# Fitting a nanobody to a Lachnospiraceae stress protein

How can a binder grip a largely helical surface where small nonpolar patches lie among charged side chains? It must cover the patches without stripping polar groups of water and leaving them unpartnered. This site belongs to a stress protein from Lachnospiraceae, possibly one domain of it, and the binder is a nanobody with recognition loops CDR1, CDR2 and CDR3.

Target sequence: MLKHIVMWNIKKEVKDVEKVKREAKEAIEGLYGKVPAIQKITFVTETLPSSNMDVAVIAEVKDEEALKAYATHPLHVEAGEKFIRPFMENRSCIDFFY

Starting nanobody: QVQLQESGGGLVQAGGSLRLSCAVSGSISSIDIMDWYRQAPGKQRELVASLILGVLTYYADSVKGRFTITRDNAKNTVYLQMNSLKPEDTAVYYCHALKFLDESYEDYEKYWGQGTQVTVSS

Predicted starting complex, target first:
Amino acid sequence: MLKHIVMWNIKKEVKDVEKVKREAKEAIEGLYGKVPAIQKITFVTETLPSSNMDVAVIAEVKDEEALKAYATHPLHVEAGEKFIRPFMENRSCIDFFY
Amino acid sequence: QVQLQESGGGLVQAGGSLRLSCAVSGSISSIDIMDWYRQAPGKQRELVASLILGVLTYYADSVKGRFTITRDNAKNTVYLQMNSLKPEDTAVYYCHALKFLDESYEDYEKYWGQGTQVTVSS
């Protein structure tokens, strides 16, 4: 199994942070069952004070081929363009087997 | 640079069929995702069908079982076969291509055709 974790900060100019978080969570988690490569997906919007990142996606896929299928899926690309890229910055990513 | 040109649109009676073509300049094998989108008047553009990495297909629920996306590498062309057409399929249909710039899949280029009108009369 492979974990794909991406973290972001929300851009400072975003006015309605709670709306951005809610819509990103709905869009990203809604890929489950539509993008076959996804085994599990969680979009984290509630963090502890020790965090220096605002949001994260935690996706579980079978292997590197599944990760490619997830990343290239048109629904995933659209969700990123509509709900992530306009509002997020400081993208950090870690991919690992477990 | 990739350029896309759609053709094959027109007027058809409900229950009929049309085949849309999207001619791709350059090598179609360098494109990672080929899509068809449609936009009806006053509505948002919606994804209809995708050919992903040349082998995987996706279809919107509204067209599943009626539409088929294929490609012909020798002709550098992607097709959308549309069967059992309904008045609600009336829209401008756009060919779309996406090419990832590296293996991170974070950076990509997108290309749009100019669209072809499909009108389905009742």
């Amino acid at each position: 199994m492979l974990k794909h974790i991406v973290m972001w900060n929300i851009k400072k100019e975003v006015k309605d942070v709670e709306k951005v978080k809610r819509e990103a969570k709905e869009a990203i988690e809604g890929l489950y069952g539509k993008v076959p490569a996804i085994q599990k997906i969680t979009f984290v919007t509630e963090t502890l004070p020790s965090s220096n990142m605002d949001v994260a996606v935690i996706a579980e896929v079978k292997d590197e081929e599944a990760l490619k299928a997830y990343a290239t899926h048109p629904l995933h690309v659209e969700a990123g363009e509509k709900f992530i890229r306009p509002f997020m910055e400081n993208r950090s990513c870690i991919d690992f087997f477990y | 640079q990739v350029q896309l040109q759609e053709s094959g649109g027109g007027l058809v009676q409900a229950g009929g069929s049309l085949r849309l073509s999207c001619a791709v300049s350059g090598s179609i094998s360098s494109i990672d995702i080929m899509d068809w989108y449609r936009q009806a008047p006053g509505k948002q553009r919606e994804l209809v069908a995708s050919l992903i990495l040349g082998v995987l297909t996706y279809y919107a629920d509204s067209v599943k079982g009626r539409f088929t996306i294929t490609r012909d590498n020798a002709k550098n062309t992607v097709y959308l076969q549309m069967n059992s057409l309904k008045p609600e399929d009336t829209a401008v249909y756009y060919c779309h291509a996406l090419k990832f710039l590296d293996e991170s899949y974070e950076d990509y280029e997108k290309y749009w055709g100019q669209g072809t009108q499909v009108t389905v009369s009742s």

All structures and outcomes here are computed, not measured, and real binding may differ. Numbering runs sequentially along each chain rather than following an antibody scheme. Every mutation is in the binder and is made on the baseline, the best design so far.

## Design 1

Problem: What does Phe100Leu + Tyr108Phe, both in CDR3, do to the starting nanobody?

Solution: The pair is predicted to impair binding. In the baseline, Phe100 rests on target Thr72, while Tyr108 lies against target Val77, Glu81 and Arg85 and hydrogen-bonds to Glu81. Phenylalanine cannot make that bond, which may matter, but the mutant has no reliable placement and neither change is isolated.

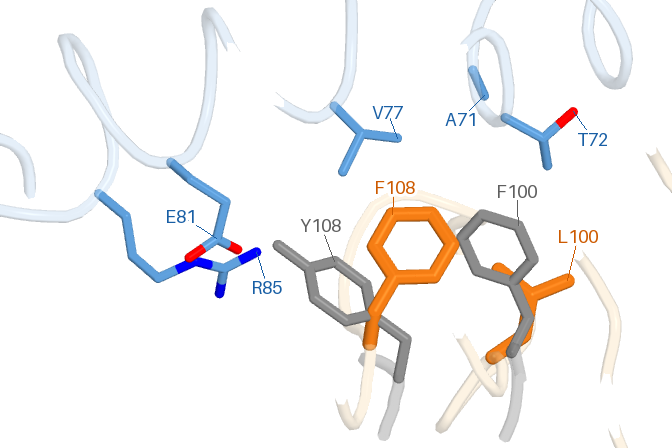
Tyr108Phe and Phe100Leu near target Thr72, Val77, Glu81 and Arg85, with old side chains gray, new ones orange and target residues blue. Dashes in these pictures mark polar contacts in a single prediction; the discussion ignores those that don't recur across predictions.

## Design 2

Problem: How does Glu106Tyr + Lys110Arg fare in CDR3?

Solution: It is predicted to improve binding and becomes the baseline. Tyr106 gives up glutamate's salt bridges to target Arg85 and Arg91 but lies against both, keeping the backbone hydrogen bond to Arg85. Aromatic rings can sit well against arginine's flat charged group. Arg110 preserves lysine's salt bridge to target Glu81. Either mutation could supply the gain.

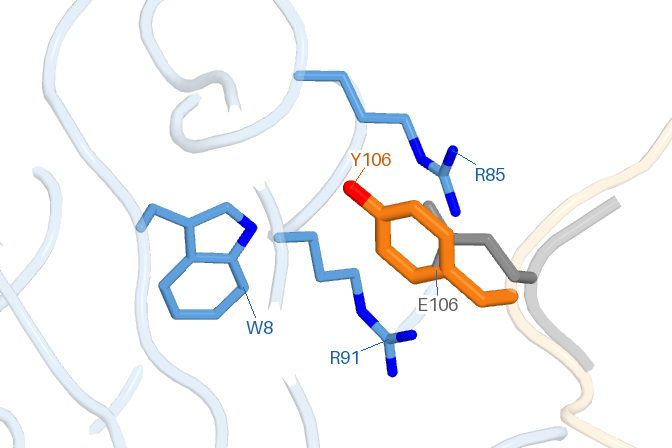
Glu106Tyr beside target Trp8, Arg85 and Arg91.

## Design 3

Problem: What follows from Tyr58Phe + Phe100Ser, in CDR2 and CDR3?

Solution: Predicted binding is greatly impaired, and no dependable complex emerges. Tyr58 normally covers target His73, Pro74 and Leu75, and Phe100 covers target Thr72. Losing a hydroxyl at the first site or most of the nonpolar bulk at the second could be responsible.

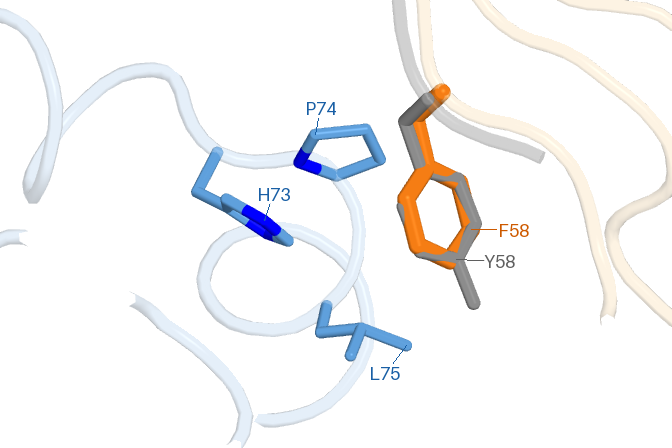
Tyr58Phe beside target His73, Pro74 and Leu75.

## Design 4

Problem: What is the effect of Leu53Ile + Tyr105Ala, in CDR2 and CDR3?

Solution: These mutations are predicted to impair binding severely. Baseline Leu53 touches target Lys68, and Tyr105 spreads across target Lys68, Ala71 and Thr72. Alanine probably leaves that helical patch uncovered, though isoleucine's different branching may contribute. The mutant's position is uncertain.

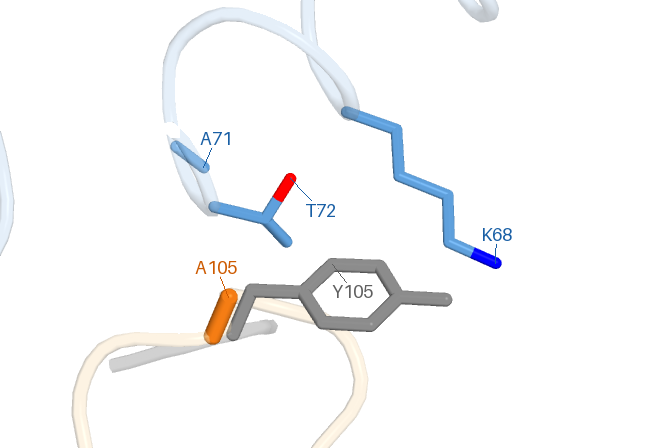
Tyr105Ala near target Lys68, Ala71 and Thr72.

## Design 5

Problem: How does Leu98Phe alone, in CDR3, compare with the baseline?

Solution: It is predicted to impair binding. Leu98 only grazes target Val77, so a larger side chain might seem able to close the gap. Yet the mutant cannot be placed with confidence, perhaps because a rigid ring fits the space poorly.

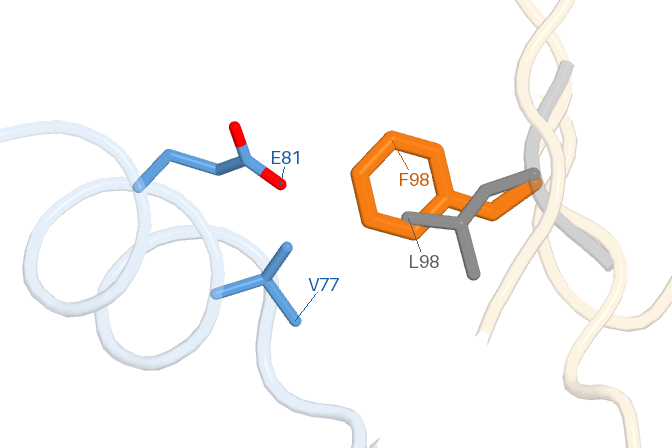
Leu98Phe near target Val77 and Glu81.

## Design 6

Problem: What happens with Phe100Leu + Arg110Lys?

Solution: Predicted binding improves, and both mutations enter the baseline. Leu100 still meets target Thr72, and the restored Lys110 still pairs with target Glu81. Nearby, binder Ile52 gains target His73, while binder Tyr105 trades target Thr72 for Leu67. The smaller leucine may let its neighbors settle, although the credit is shared. Its acceptability here casts suspicion on Tyr108Phe in design 1.

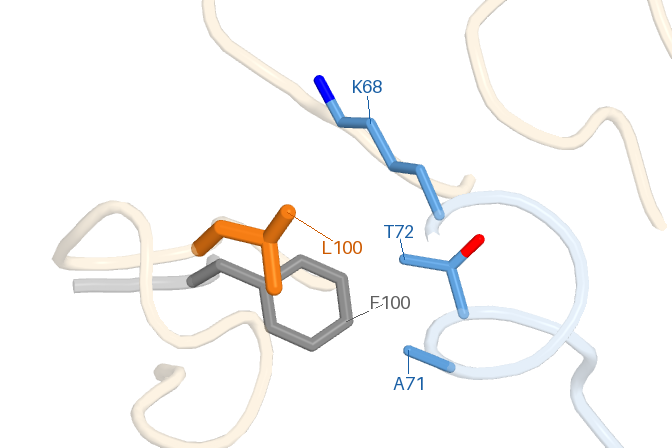
Phe100Leu beside target Lys68, Ala71 and Thr72.

## Design 7

Problem: What does Leu53Tyr + Tyr58Val do in CDR2?

Solution: The prediction is greatly impaired binding, without a trustworthy arrangement of the chains. Baseline Leu53 sits against target Lys68 and Thr72, where tyrosine may be too bulky. Valine may be too short to replace Tyr58 across target His73, Pro74 and Leu75.

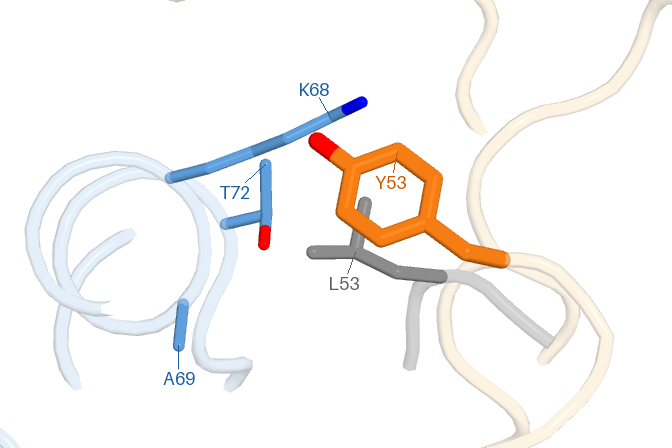
Leu53Tyr near target Lys68, Ala69 and Thr72.

## Design 8

Problem: Where does Leu98Ile + Tyr106Glu leave the design?

Solution: Binding is predicted to be strongly impaired. Leu98 now rests against target Val77, and Tyr106 against target Arg85 and Arg91. Isoleucine moves the branch toward the backbone, while glutamate restores the starting charge. With no credible complex to inspect, this pair alone cannot identify the cause.

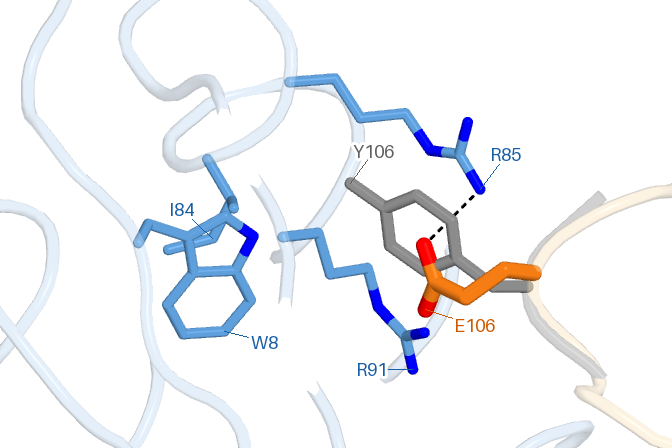
Tyr106Glu near target Trp8, Ile84, Arg85 and Arg91.

## Design 9

Problem: What does Tyr58Phe do by itself?

Solution: The mutation is predicted to impair binding. Phenylalanine covers target His73, Pro74 and Leu75 just as tyrosine does, so the contacts do not explain the loss. The hydroxyl appears useful even without an identified hydrogen bond to the target.

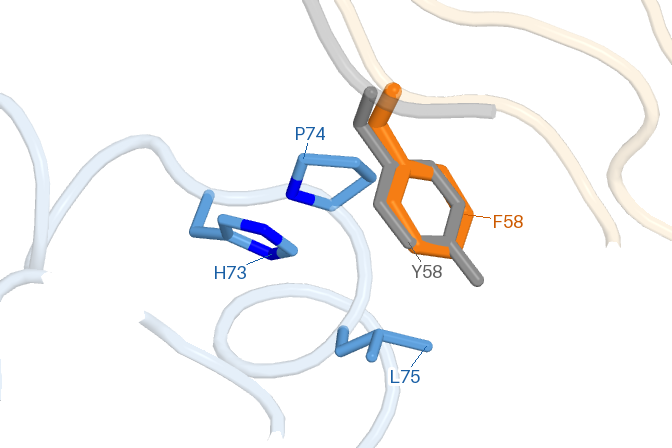
Tyr58Phe against target His73, Pro74 and Leu75.

## Design 10

Problem: How do the adjacent mutations Tyr105Gln + Tyr106Asp fare?

Solution: Together they are predicted to impair binding sharply, leaving the docking uncertain. Tyr105 covers target Leu67, Lys68 and Ala71, and Tyr106 meets target Arg85 and Arg91. Smaller polar side chains probably surrender much of this surface, and aspartate's complementary charge does not rescue the pair.

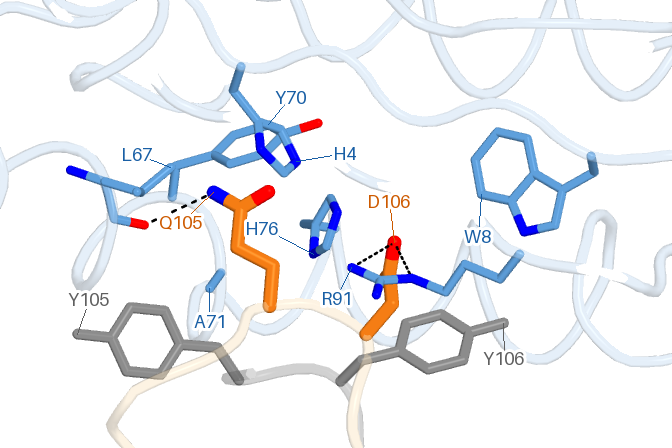
Tyr106Asp and Tyr105Gln near target Trp8, Leu67, Ala71 and Arg91.

## Design 11

Problem: What comes of Leu53Trp + Tyr105Trp?

Solution: A large impairment of binding is predicted, and the binder finds no convincing position. Baseline Leu53 and Tyr105 both contact target Lys68, so two tryptophans may crowd the same stretch of helix. Either could also be a poor fit alone.

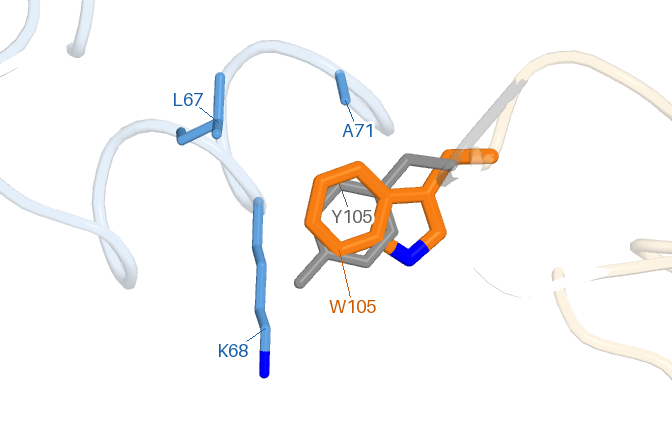
Tyr105Trp near target Leu67, Lys68 and Ala71.

## Design 12

Problem: How does the baseline respond to Leu100Met?

Solution: Methionine is predicted to impair binding greatly. It keeps leucine's contact with target Thr72, but binder Tyr105 loses target Leu67. A longer, more flexible chain may support the loop less well, though the visible change is small for so large an effect.

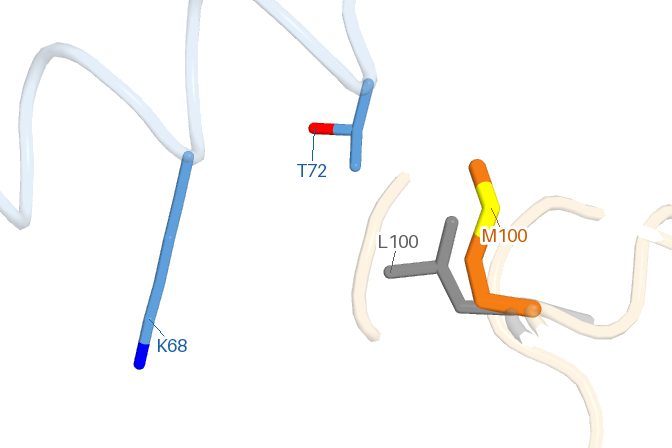
Leu100Met beside target Lys68 and Thr72.

## Design 13

Problem: What results from Ile52Tyr + Leu53Lys in CDR2?

Solution: Predicted binding is essentially unchanged, and the baseline stays. Tyr52 keeps target Thr72 and reaches Lys68 but leaves His73 and Pro74. Lys53 makes no lasting contact. Binder Tyr37 loses its hydrogen bond to target Glu78, and binder Leu100 and Tyr105 lose target Thr72 and Leu67, respectively. The new ring may compensate, but the contacts do not account for the tie.

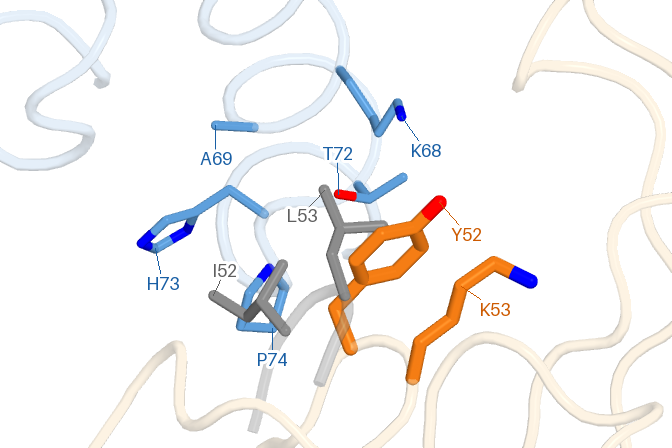
Ile52Tyr and Leu53Lys near target Lys68, Thr72, His73 and Pro74.

## Design 14

Problem: What does Leu56Ile + Leu98Met, in CDR2 and CDR3, do?

Solution: It is predicted to impair binding markedly. Ile56 meets target Ala69 more fully than leucine does, Met98 retains target Val77, and binder Tyr37 gains packing against target Glu78. Nothing here explains the decline: additional contacts need not mean a better design.

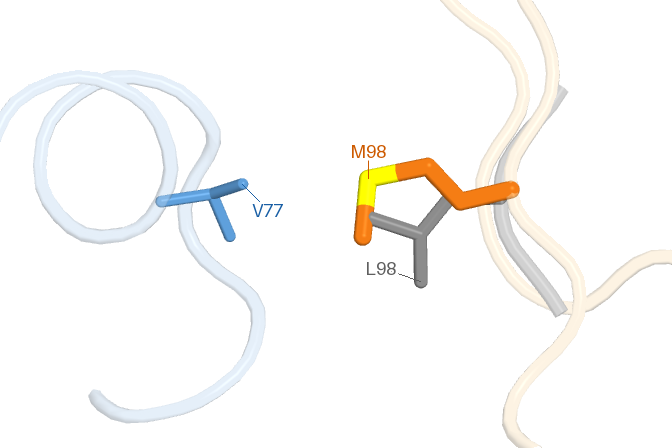
Leu98Met beside target Val77.

## Design 15

Problem: What is the effect of Ile33Arg in CDR1?

Solution: Arginine is predicted to improve binding greatly and joins the baseline. Ile33 simply leans on target Thr72, whereas Arg33 hydrogen-bonds to that residue's backbone and lies against target Pro74. Carbonyls at the end of a helix often lack partners, so a long donor plausibly suits this spot. The gain comes even though binder Tyr108 loses a hydrogen bond to target Arg85 and binder Lys110 loses packing against target Glu81.

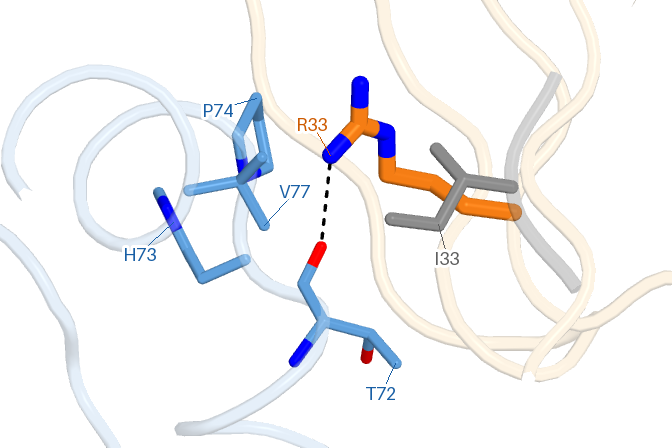
Ile33Arg beside target Thr72, His73, Pro74 and Val77.

## Design 16

Problem: How does Leu98Ser fare on this baseline?

Solution: Serine is predicted to impair binding severely, and the complex becomes uncertain. Small and polar, it probably cannot replace leucine against target Val77. Since the larger phenylalanine also fares poorly, this position seems to require a particular size and shape.

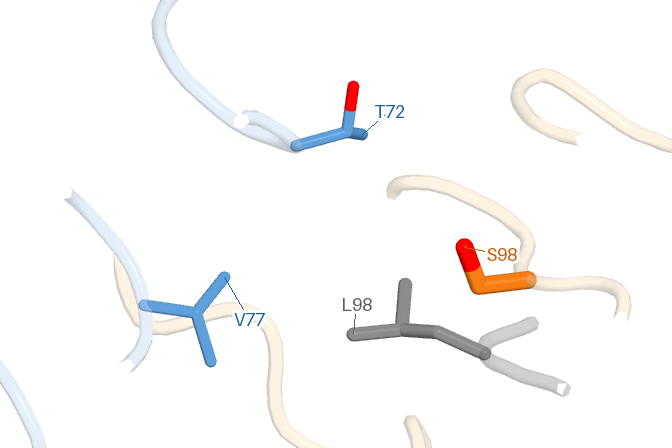
Leu98Ser near target Thr72 and Val77.

## Design 17

Problem: What follows from Leu98Ile + Tyr106Phe?

Solution: The combination is predicted to impair binding. Ile98 only brushes target Val77, while Phe106 keeps tyrosine's contacts with target Arg85 and Arg91, including the backbone hydrogen bond. This points toward isoleucine, though the missing hydroxyl could also count.

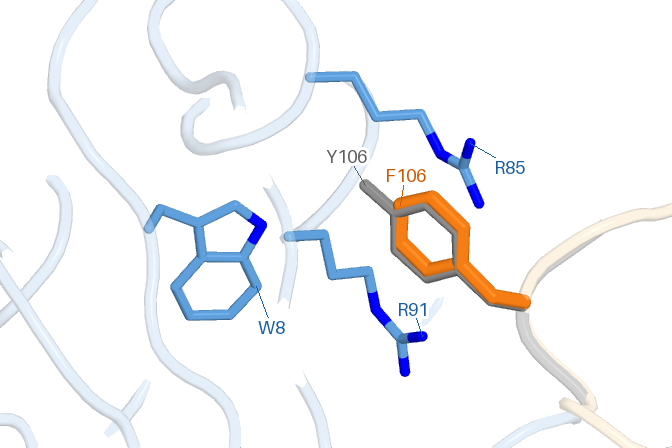
Tyr106Phe beside target Trp8, Arg85 and Arg91.

## Design 18

Problem: What does Tyr106Glu do alone?

Solution: Binding is predicted to stay about the same, so the baseline keeps tyrosine. Glu106 retains the backbone bond to target Arg85 and contact with both Arg85 and Arg91, adding salt bridges to each. Ring and charge appear comparable here. That makes Leu98Ile the likelier cause in design 8, although the baseline has since changed.

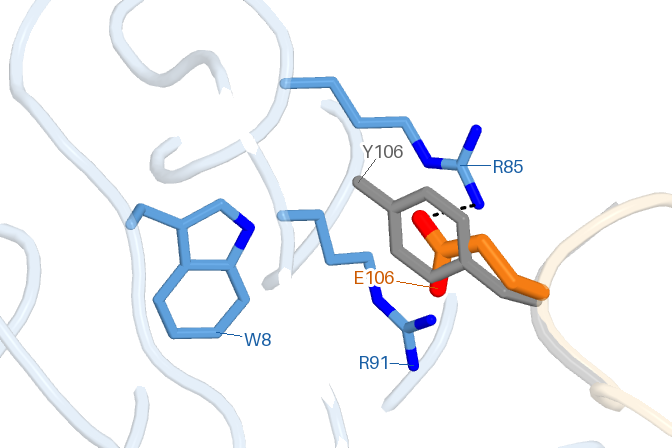
Tyr106Glu beside target Trp8, Arg85 and Arg91.

## What this target wants

The best overall is design 15, which carries Ile33Arg + Phe100Leu + Glu106Tyr relative to the start. Its modelled interface is confident, and its predicted binding is greatly improved.

Final nanobody: QVQLQESGGGLVQAGGSLRLSCAVSGSISSIDRMDWYRQAPGKQRELVASLILGVLTYYADSVKGRFTITRDNAKNTVYLQMNSLKPEDTAVYYCHALKLLDESYYDYEKYWGQGTQVTVSS

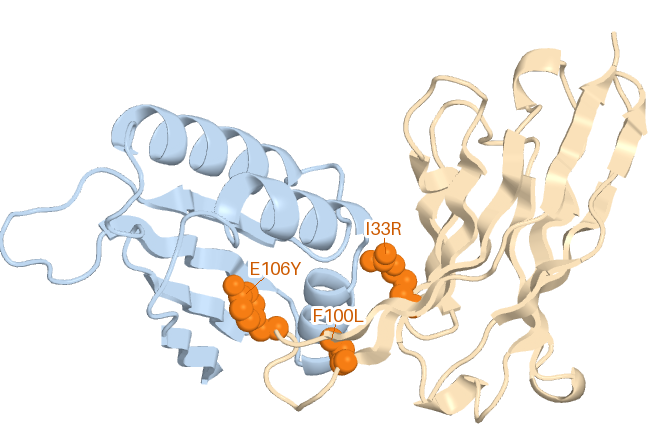
The final complex, with the target pale blue, the binder pale orange and side chains that differ from the start as orange spheres.

The predictions favor a close fit around target Thr72 and Pro74. Binder Arg33 provides the clearest single gain, combining a backbone hydrogen bond with contact along the proline. Binder Tyr58 is preferred to phenylalanine over target His73 to Leu75. Binder Leu47, Ser50 and Ile52 also surround the proline, though positions 52 and 53 tolerate some joint change.

In CDR3, the predictions favor leucine at 98 against target Val77, leucine at 100 against target Lys68 and Thr72, and tyrosine at 105 over target Leu67, Lys68 and Ala71. Binder position 106 accepts tyrosine or glutamate, each keeping the backbone bond to target Arg85. Binder Tyr108 and Lys110 give target Glu81 a hydrogen bond and a salt bridge, while binder Asp32 pairs with target Lys68. The individual worth of positions 32, 105, 108 and 110 is not isolated.

The predictions argue against replacing binder Leu98, putting methionine at 100 or removing the hydroxyl of Tyr58, and, less directly, against shrinking or enlarging Tyr105. Even swaps between similar side chains can carry a large predicted cost on this surface.